A binder for this site on bacterial 3-dehydroquinate dehydratase faces a mixed chemical problem. Exposed aromatic rings lie among arginines and acidic side chains, so it has to cover greasy surface without cutting charged groups off from both water and a partner.

The target sequence is: MAGSRYILLVNGPNLNRLGVRRPDVYGAETLADIRRRVEQVTRAYGVEVRAFQSNHEGAIIDFLQAEGPGALGLIINPGALGHYGWALRDCLEDIHIPAVEVHISNVHKREPFRHQLVLAGVVTGQVVGLGTYGYEAAARYLMALCTGAGDGTQSEASTQPKASTQPEAGSETS

The starting design is a three-helix, 72-residue minibinder: GLSEEERLEIRAKKLIKAYVKNVMKYIEEEEGDILSPEEKAENEKLIRSSLQAFFKKHGKEFLDRLAAFIAQ

A model of the two together, with the target as the first chain:
């Protein structure tokens, strides 16, 4: 059996409606468009993308439990689960893979309740308020992490001065 | 008087209700124009069930976290 190299791309409740929901806030891109942009980043590294979207926290947890332990990392836009997904938080903590939380809009410019993100304490990092570019930025970060782990295709980690170690700013959805 | 467990259950009901209200306000603002009333009601039931299940697992510690969230 050959081990495949892959990352997970997970989108939470109602994000299957990207492209029609509040395009003034979230833009016109669909999940299929977002997946293609992420794949364009990962293809250069021989890493596949396994995408999943559900309106149900339990289904997302089941997917993460099945696919997470073997994954190189996770890109997750939790949507509303970012505010109530306490069980999802436990799940992410347990699978212990690098995880980047993405929000298209800048939740910190909105109402105060939006500032509380239950996943924040267990994910590796967050990309907030940069539109759908946030997914691409997350993908670039995960590929840099894999390269630093001995892939050998790019040795950027060994030369990371302070500013160049930042993930590139990207688009974010919620 | 009420027992400690009974006081905890009453507190849980109140805090979860308040927290669900905040999440539903978020959903209405983000998705209210694309969700039917039935879909909104279904979202609310799922959210409430998720928080209730988590309370069953973590008890008072979870309620303290919810209270802190709401107070902000």

Every structure and binding effect here comes from a prediction model, so treat them as plausible estimates that nobody has measured. Each candidate carries script-chosen mutations made on the incumbent, meaning the best design so far, and is compared with it.

The first candidate is Glu42Ala, which removes a helix 2 carboxylate with no lasting hold on the target. It underperforms in silico, and the model cannot place the binder reliably. Target contacts don't explain the loss.

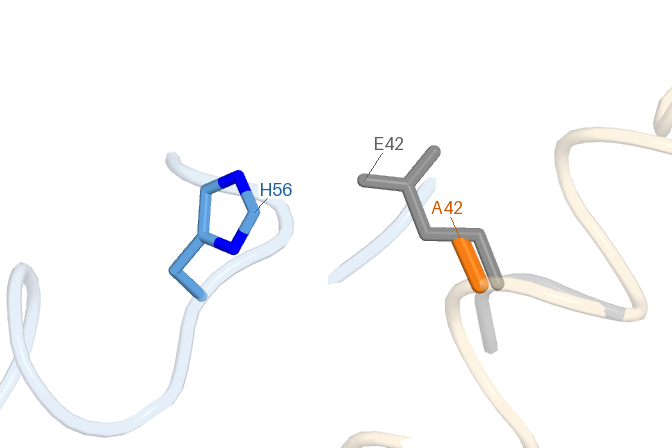
Glu42Ala near target His56, with the variant overlaid on the earlier pose, the old side chain in gray, the new in orange and target residues in blue. Dashes in these pictures mark polar contacts in a single prediction; the discussion ignores those that don't recur across predictions.

Next come Glu30Met, Asn43Gly and Phe54Ile. Binder Glu30 forms salt bridges with target Arg110 and Arg114 and a hydrogen bond with target Tyr26. Asn43 grazes target Asn14, and Phe54 rests against target Trp86, Ala87 and Asp90. The combination is predicted to weaken binding greatly, and no trustworthy pose emerges. Losing the salt bridges and putting a flexible glycine in a helix are both plausible causes.

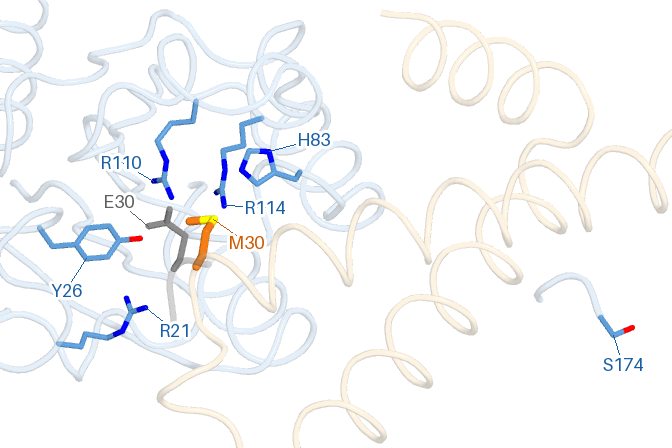
Glu30Met among target Arg21, Tyr26, His83, Arg110 and Arg114.

Glu31Trp replaces a helix 1 glutamate that touches and hydrogen-bonds to target Asn14. This candidate outperforms the start by a wide margin in silico and becomes the incumbent. The indole lies against target Asn14, Leu15 and Arg21, while binder Leu35 and Leu66 pick up contacts with target Asn14 and Trp86, respectively. A broad ring probably helps by covering leucine and the hydrocarbon part of arginine.

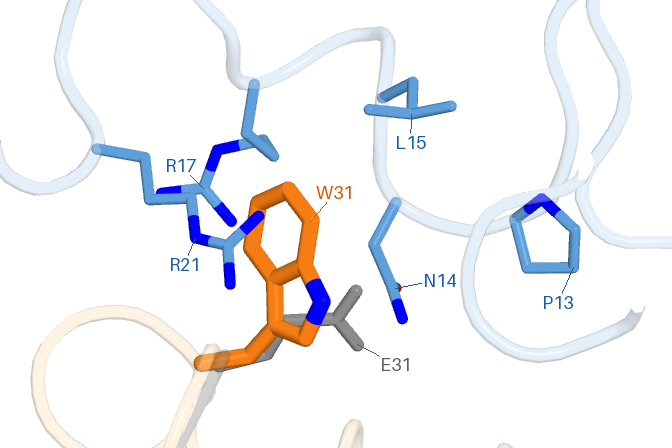
Glu31Trp beside target Pro13, Asn14, Leu15, Arg17 and Arg21.

Tyr19Pro, Glu39Gln and Leu66Ile are tried on that background. Binder Tyr19 hydrogen-bonds to the target's His83 backbone and touches its Tyr84 and Phe113. Glu39 pairs with target Arg17, and Leu66 meets target Trp86. By the model, this candidate is far less likely to bind. Pro19 has no stable contact and Gln39 only brushes Arg17, though Ile66 still reaches Trp86. Proline is a natural suspect because it also disrupts helical hydrogen bonding, but the lost salt bridge may contribute.

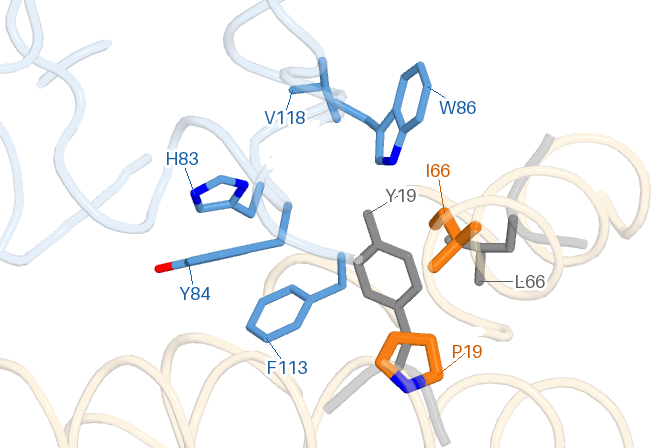
Tyr19Pro and Leu66Ile with target His83, Tyr84, Trp86, Phe113 and Val118.

Ile34Val trims a loop residue that leans on target Arg21. Predicted binding is about the same, and Ile34 stays. Valine touches target Arg17, Val20 and Arg21, and its backbone hydrogen-bonds to Arg17. Either branched side chain seems adequate here.

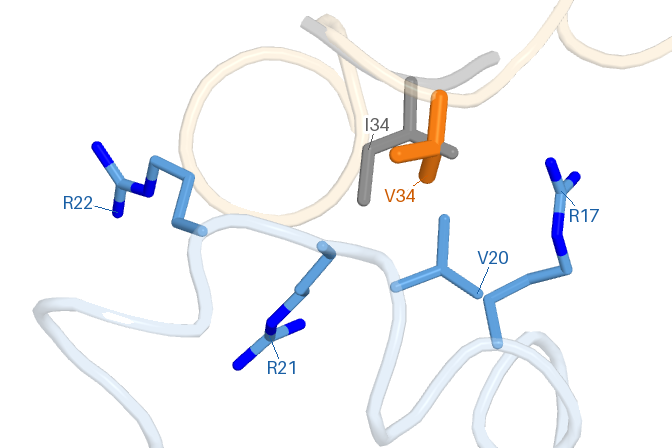
Ile34Val next to target Arg17, Val20, Arg21 and Arg22.

Another candidate combines Ile47Ala and Phe54His in helix 2 with Arg65Glu in helix 3. Ile47 touches target Tyr84, Phe54 covers target Trp86, Ala87 and Asp90, and Arg65 lies on that same tryptophan, close to target Arg89. The set is predicted to strengthen binding, and all three mutations join Trp31 in the incumbent. Glu65 now forms a salt bridge with Arg89 and a hydrogen bond with Trp86. His54 keeps the Trp86 contact, and Ala47 still meets Tyr84, joined by binder Leu51. Turning charge repulsion into attraction is an appealing explanation, although none of the three is tested alone.

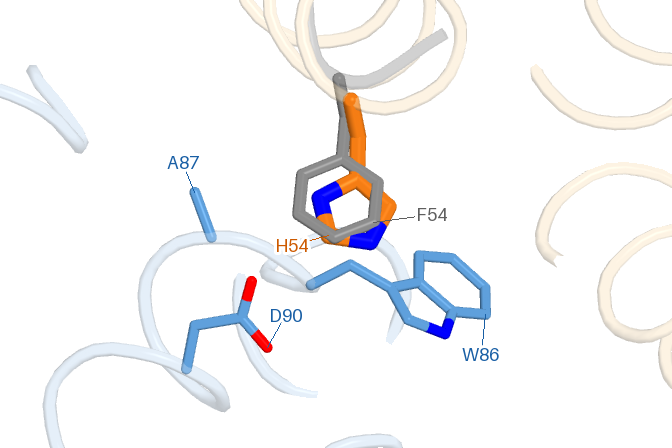
Phe54His facing target Trp86, Ala87 and Asp90.

Glu30Lys, Glu39Gln and Ser50Asp each alter a charge. In the incumbent, Glu30 pairs with target Arg21, Arg110 and Arg114, and Glu39 with target Arg17. Ser50 hydrogen-bonds to the target's Glu57 and Tyr84 backbone. Together they are predicted to diminish binding sharply. Those salt bridges vanish, leaving Lys30 with a backbone hydrogen bond to target Tyr26, and Asp50 sits against the like charge of Glu57. All three changes look electrostatically unfavorable, so the blame may be shared.

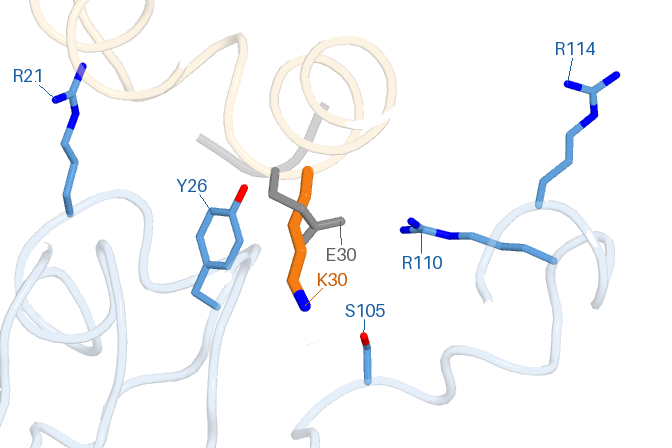
Glu30Lys amid target Arg21, Tyr26, Arg110 and Arg114.

Phe69His changes a helix 3 ring that contacts target Trp86, Gln116 and Val118. It ties with the incumbent in silico and is not kept. Histidine stays against Trp86 and gains hydrogen bonds to Gln116, which may offset its loss of Val118.

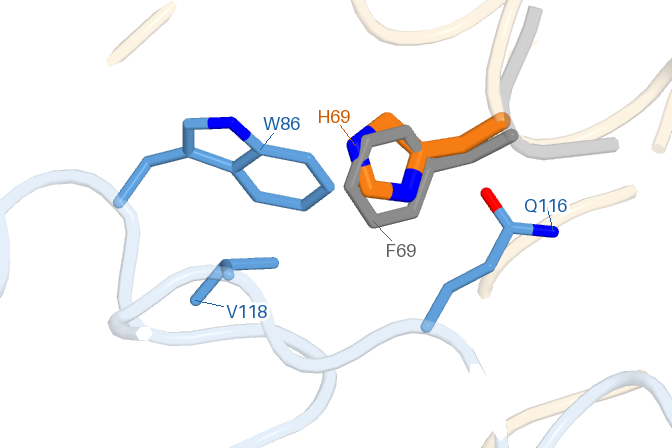
Phe69His with target Trp86, Gln116 and Val118.

Now consider Ile27Ala, Ala47Gly and Glu65Val. Binder Ile27 skims target Asn14 and Ala80, Ala47 sits on target Tyr84, and Glu65 engages target Trp86 and Arg89. This candidate underperforms badly in silico. Val65 touches Trp86 but makes neither polar interaction, Gly47 hardly reaches Tyr84, and Ala27 settles against Ala80. The binder also shifts, taking its Tyr19 and Asn22 off target Phe113. The missing carboxylate and a helix loosened by glycine could both be responsible.

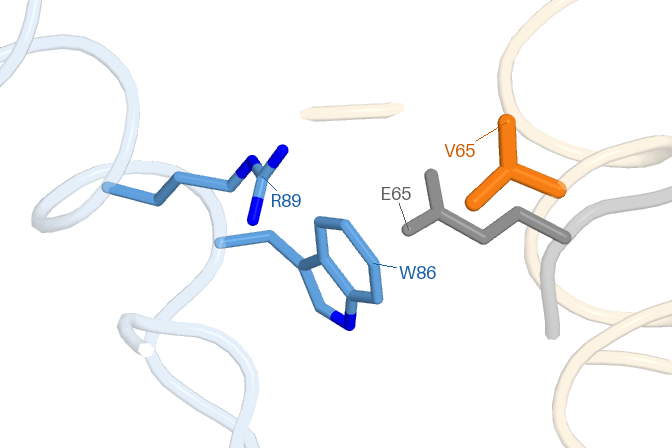
Glu65Val beside target Trp86 and Arg89.

Lys57Glu reverses a helix 2 charge that only just reaches target Asp90. The model finds binding about as likely as before, so the incumbent stands. The new glutamate has no persistent target contact, suggesting that this position is too peripheral for its charge to matter much.

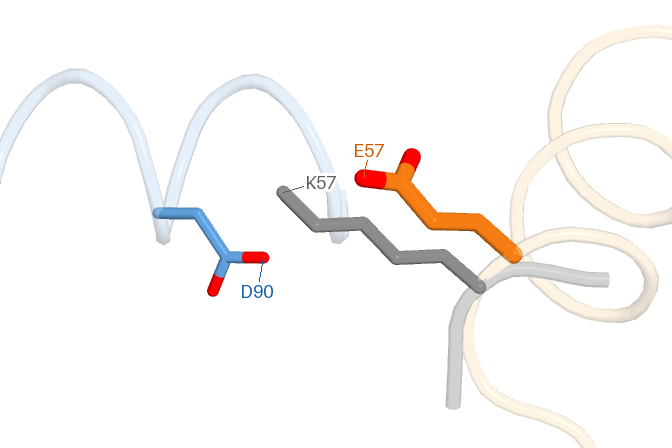
Lys57Glu near target Asp90.

Tyr19Asn, Tyr26Phe and Trp31Glu all fall in helix 1. Binder Tyr19 contacts target His83, Trp86 and Phe113, binder Tyr26 contacts target Ala80, His83 and Arg114, and Trp31 spans target Asn14, Leu15, Arg17 and Arg21. Predicted binding is essentially unchanged, and the set is not adopted. Asn19 preserves the hydrogen bond to the His83 backbone, Phe26 adds target Gly79 and Phe113, and Glu31 falls back to Asn14 alone. Given how much Trp31 helps in isolation, the other mutations may compensate for its removal, or it may matter less in this background.

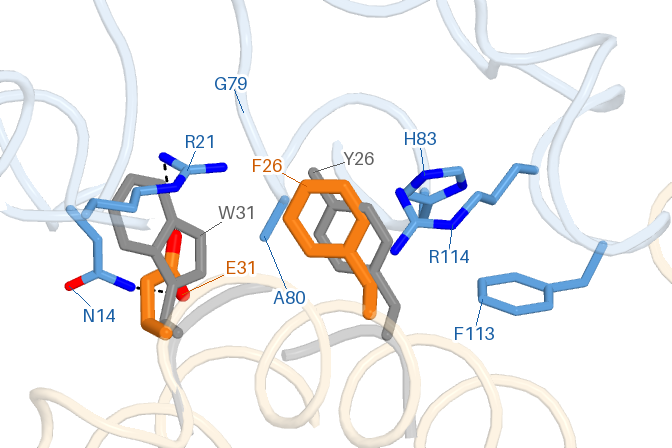
Tyr26Phe and Trp31Glu with target Asn14, Arg21, Gly79, Ala80, His83, Phe113 and Arg114.

Phe62His swaps a helix 3 ring that lies against target Trp86. It is predicted to weaken binding. Histidine still touches the tryptophan, while binder Ile34 loses its backbone hydrogen bond to target Arg17. A smaller, more polar ring is probably a poorer partner for this part of the indole.

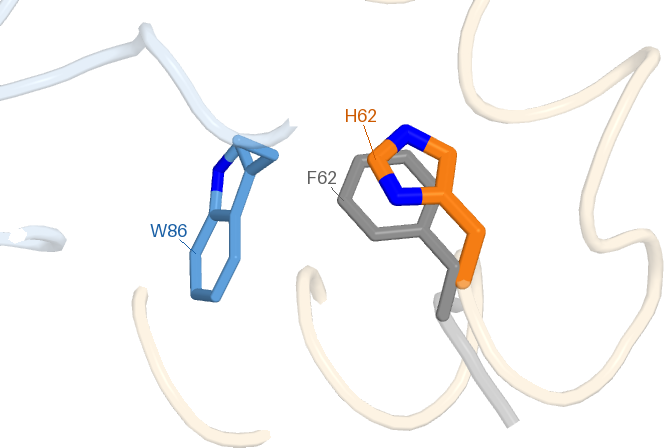
Phe62His against target Trp86.

Asn22Phe, Glu30Asp and Phe62Ile alter the binder's contacts with target Phe113, the arginine cluster and Trp86, respectively. The result is much less likely to bind, by the model. Phe22 and Ile62 keep their partners. Asp30 still pairs with target Arg110 and Arg114 and hydrogen-bonds to target Tyr26, but loses the Arg21 salt bridge. Shorter reach at 30 or the missing ring at 62 may matter, though such modest contact changes don't fully explain the drop.

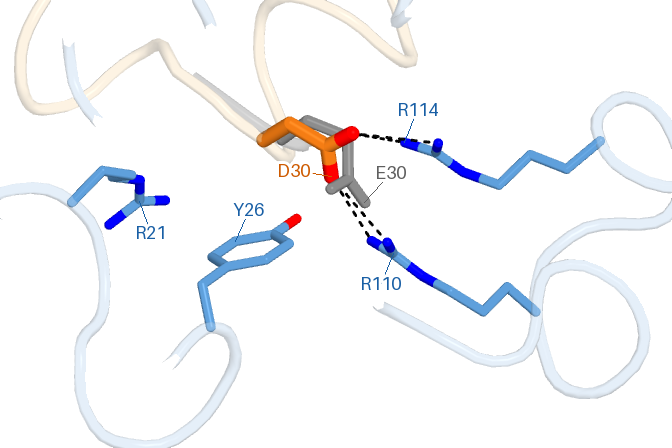
Glu30Asp among target Arg21, Tyr26, Arg110 and Arg114.

The next set is Tyr26Ala, Glu29Lys and His54Ile. Binder Tyr26 lies over target Ala80, His83 and Arg114, Glu29 pairs with Arg114 but sits near target Glu111, and His54 touches target Trp86. In silico it is a draw, and the incumbent remains. The binder repositions, with Ala26 on His83, Lys29 on target Arg110, and Ile54 on target Trp86 and Ala87. New hydrogen bonds, including one from binder Glu30 to His83, may make up for the lost ring and salt bridge.

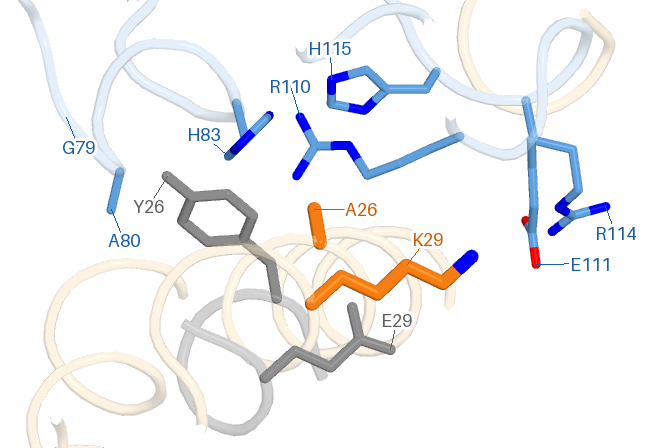
Tyr26Ala and Glu29Lys near target Ala80, His83, Arg110, Glu111 and Arg114.

His58Tyr replaces a helix 2 residue hydrogen-bonded to target Asp90. Predicted binding holds level, so His58 stays. Tyrosine bonds to the same aspartate and apparently serves equally well.

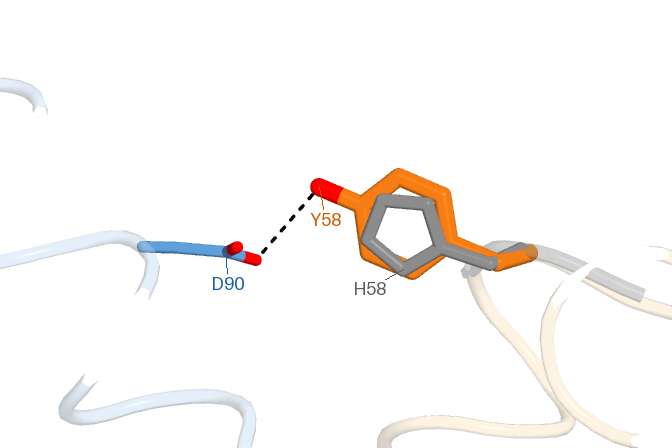
His58Tyr beside target Asp90.

Asn22Tyr, Leu35Gly and Glu65Gln arrive together. Binder Asn22 touches target Phe113, Leu35 in the loop touches target Asn14, and Glu65 bonds to target Trp86 and Arg89. These mutations are predicted to diminish binding substantially. Tyr22 stays on Phe113, but Gly35 loses its hold, and Gln65 merely grazes Trp86, with no salt bridge. This fits a role for negative charge at 65, although the changes at 22 and 35 could also contribute.

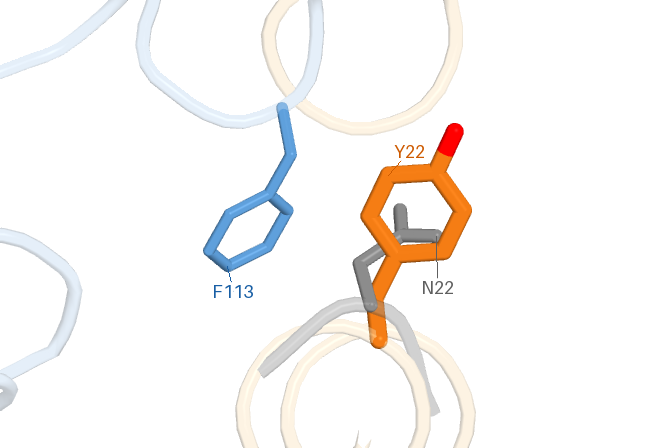
Asn22Tyr against target Phe113.

Asp33Glu, Leu66Gln and Phe69Tyr affect the loop and helix 3. Asp33 lightly touches target Arg21, Leu66 rests on target Trp86, and Phe69 meets target Trp86, Gln116 and Val118. The candidate underperforms the incumbent in silico. Glu33 brushes target Arg22, Gln66 remains on Trp86, and Tyr69 loses Val118 while gaining a backbone hydrogen bond to Gln116. One plausible cost is putting a polar amide where leucine covers the indole.

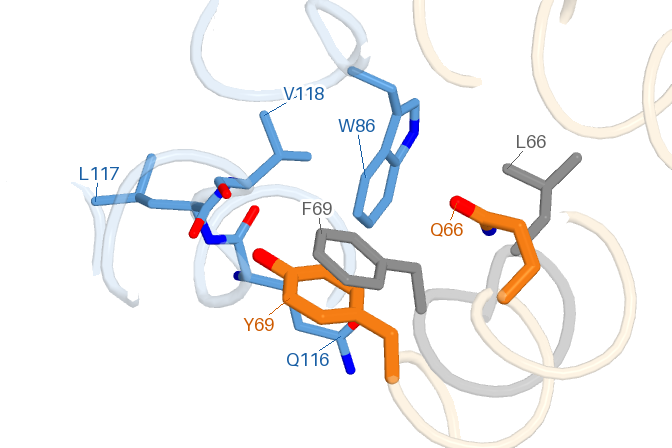
Phe69Tyr and Leu66Gln with target Trp86, Gln116, Leu117 and Val118, the old binder overlaid on the new pose.

Glu42His changes a helix 2 residue now in glancing contact with target His56. The model sees no real difference in binding, and Glu42 is retained. Histidine makes the same marginal contact, so it probably adds little.

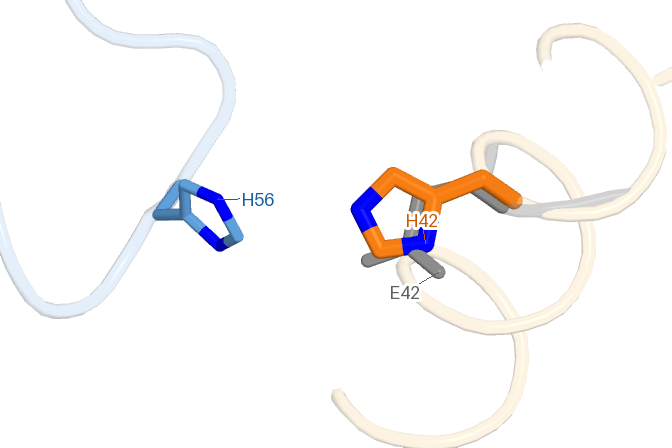
Glu42His near target His56.

The best design overall carries Glu31Trp, Ile47Ala, Phe54His and Arg65Glu. It far outperforms the start in silico, and its interface is modelled with confidence.

Its sequence is: GLSEEERLEIRAKKLIKAYVKNVMKYIEEEWGDILSPEEKAENEKLARSSLQAHFKKHGKEFLDELAAFIAQ

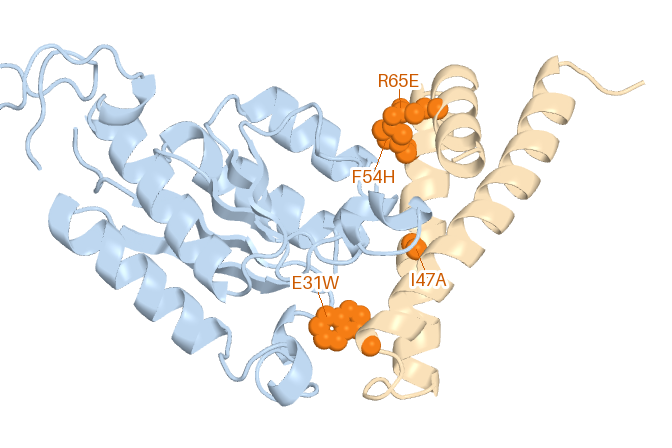
The final complex, with the target in pale blue, the binder in pale orange and side chains that differ from the start as orange spheres.

For this target, the predictions favor acidic side chains facing the arginines: binder Glu30 at target Arg21, Arg110 and Arg114, Glu39 at target Arg17, and Glu65 at target Arg89. Every candidate that replaces one of these glutamates fares much worse, though always with other mutations present. The clearest single gain is a large aromatic at binder position 31, covering the target's surface around Asn14, Leu15 and Arg21, even if one combination manages without it.

Around target Trp86, the model favors hydrophobic cover from binder Phe62 and probably Leu66, while position 69 accepts phenylalanine or histidine. Target Tyr84 is met by binder Val23, Ala47, Ser50 and Leu51, with the neutral serine also bonding to target Glu57. Hydrogen-bonding side chains appear to suit binder position 19, facing the target's His83 backbone, and position 58, facing its Asp90. Binder positions 26, 29, 34, 54 and 57 show some latitude.

The predictions argue against placing like charges at binder positions 30, 50 and 65, and against proline or glycine at the interface positions tried, though both lessons rest on combined mutations. They also warn against assuming that a residue with little target contact is free to change, since alanine at binder position 42 is predicted to weaken the starting design.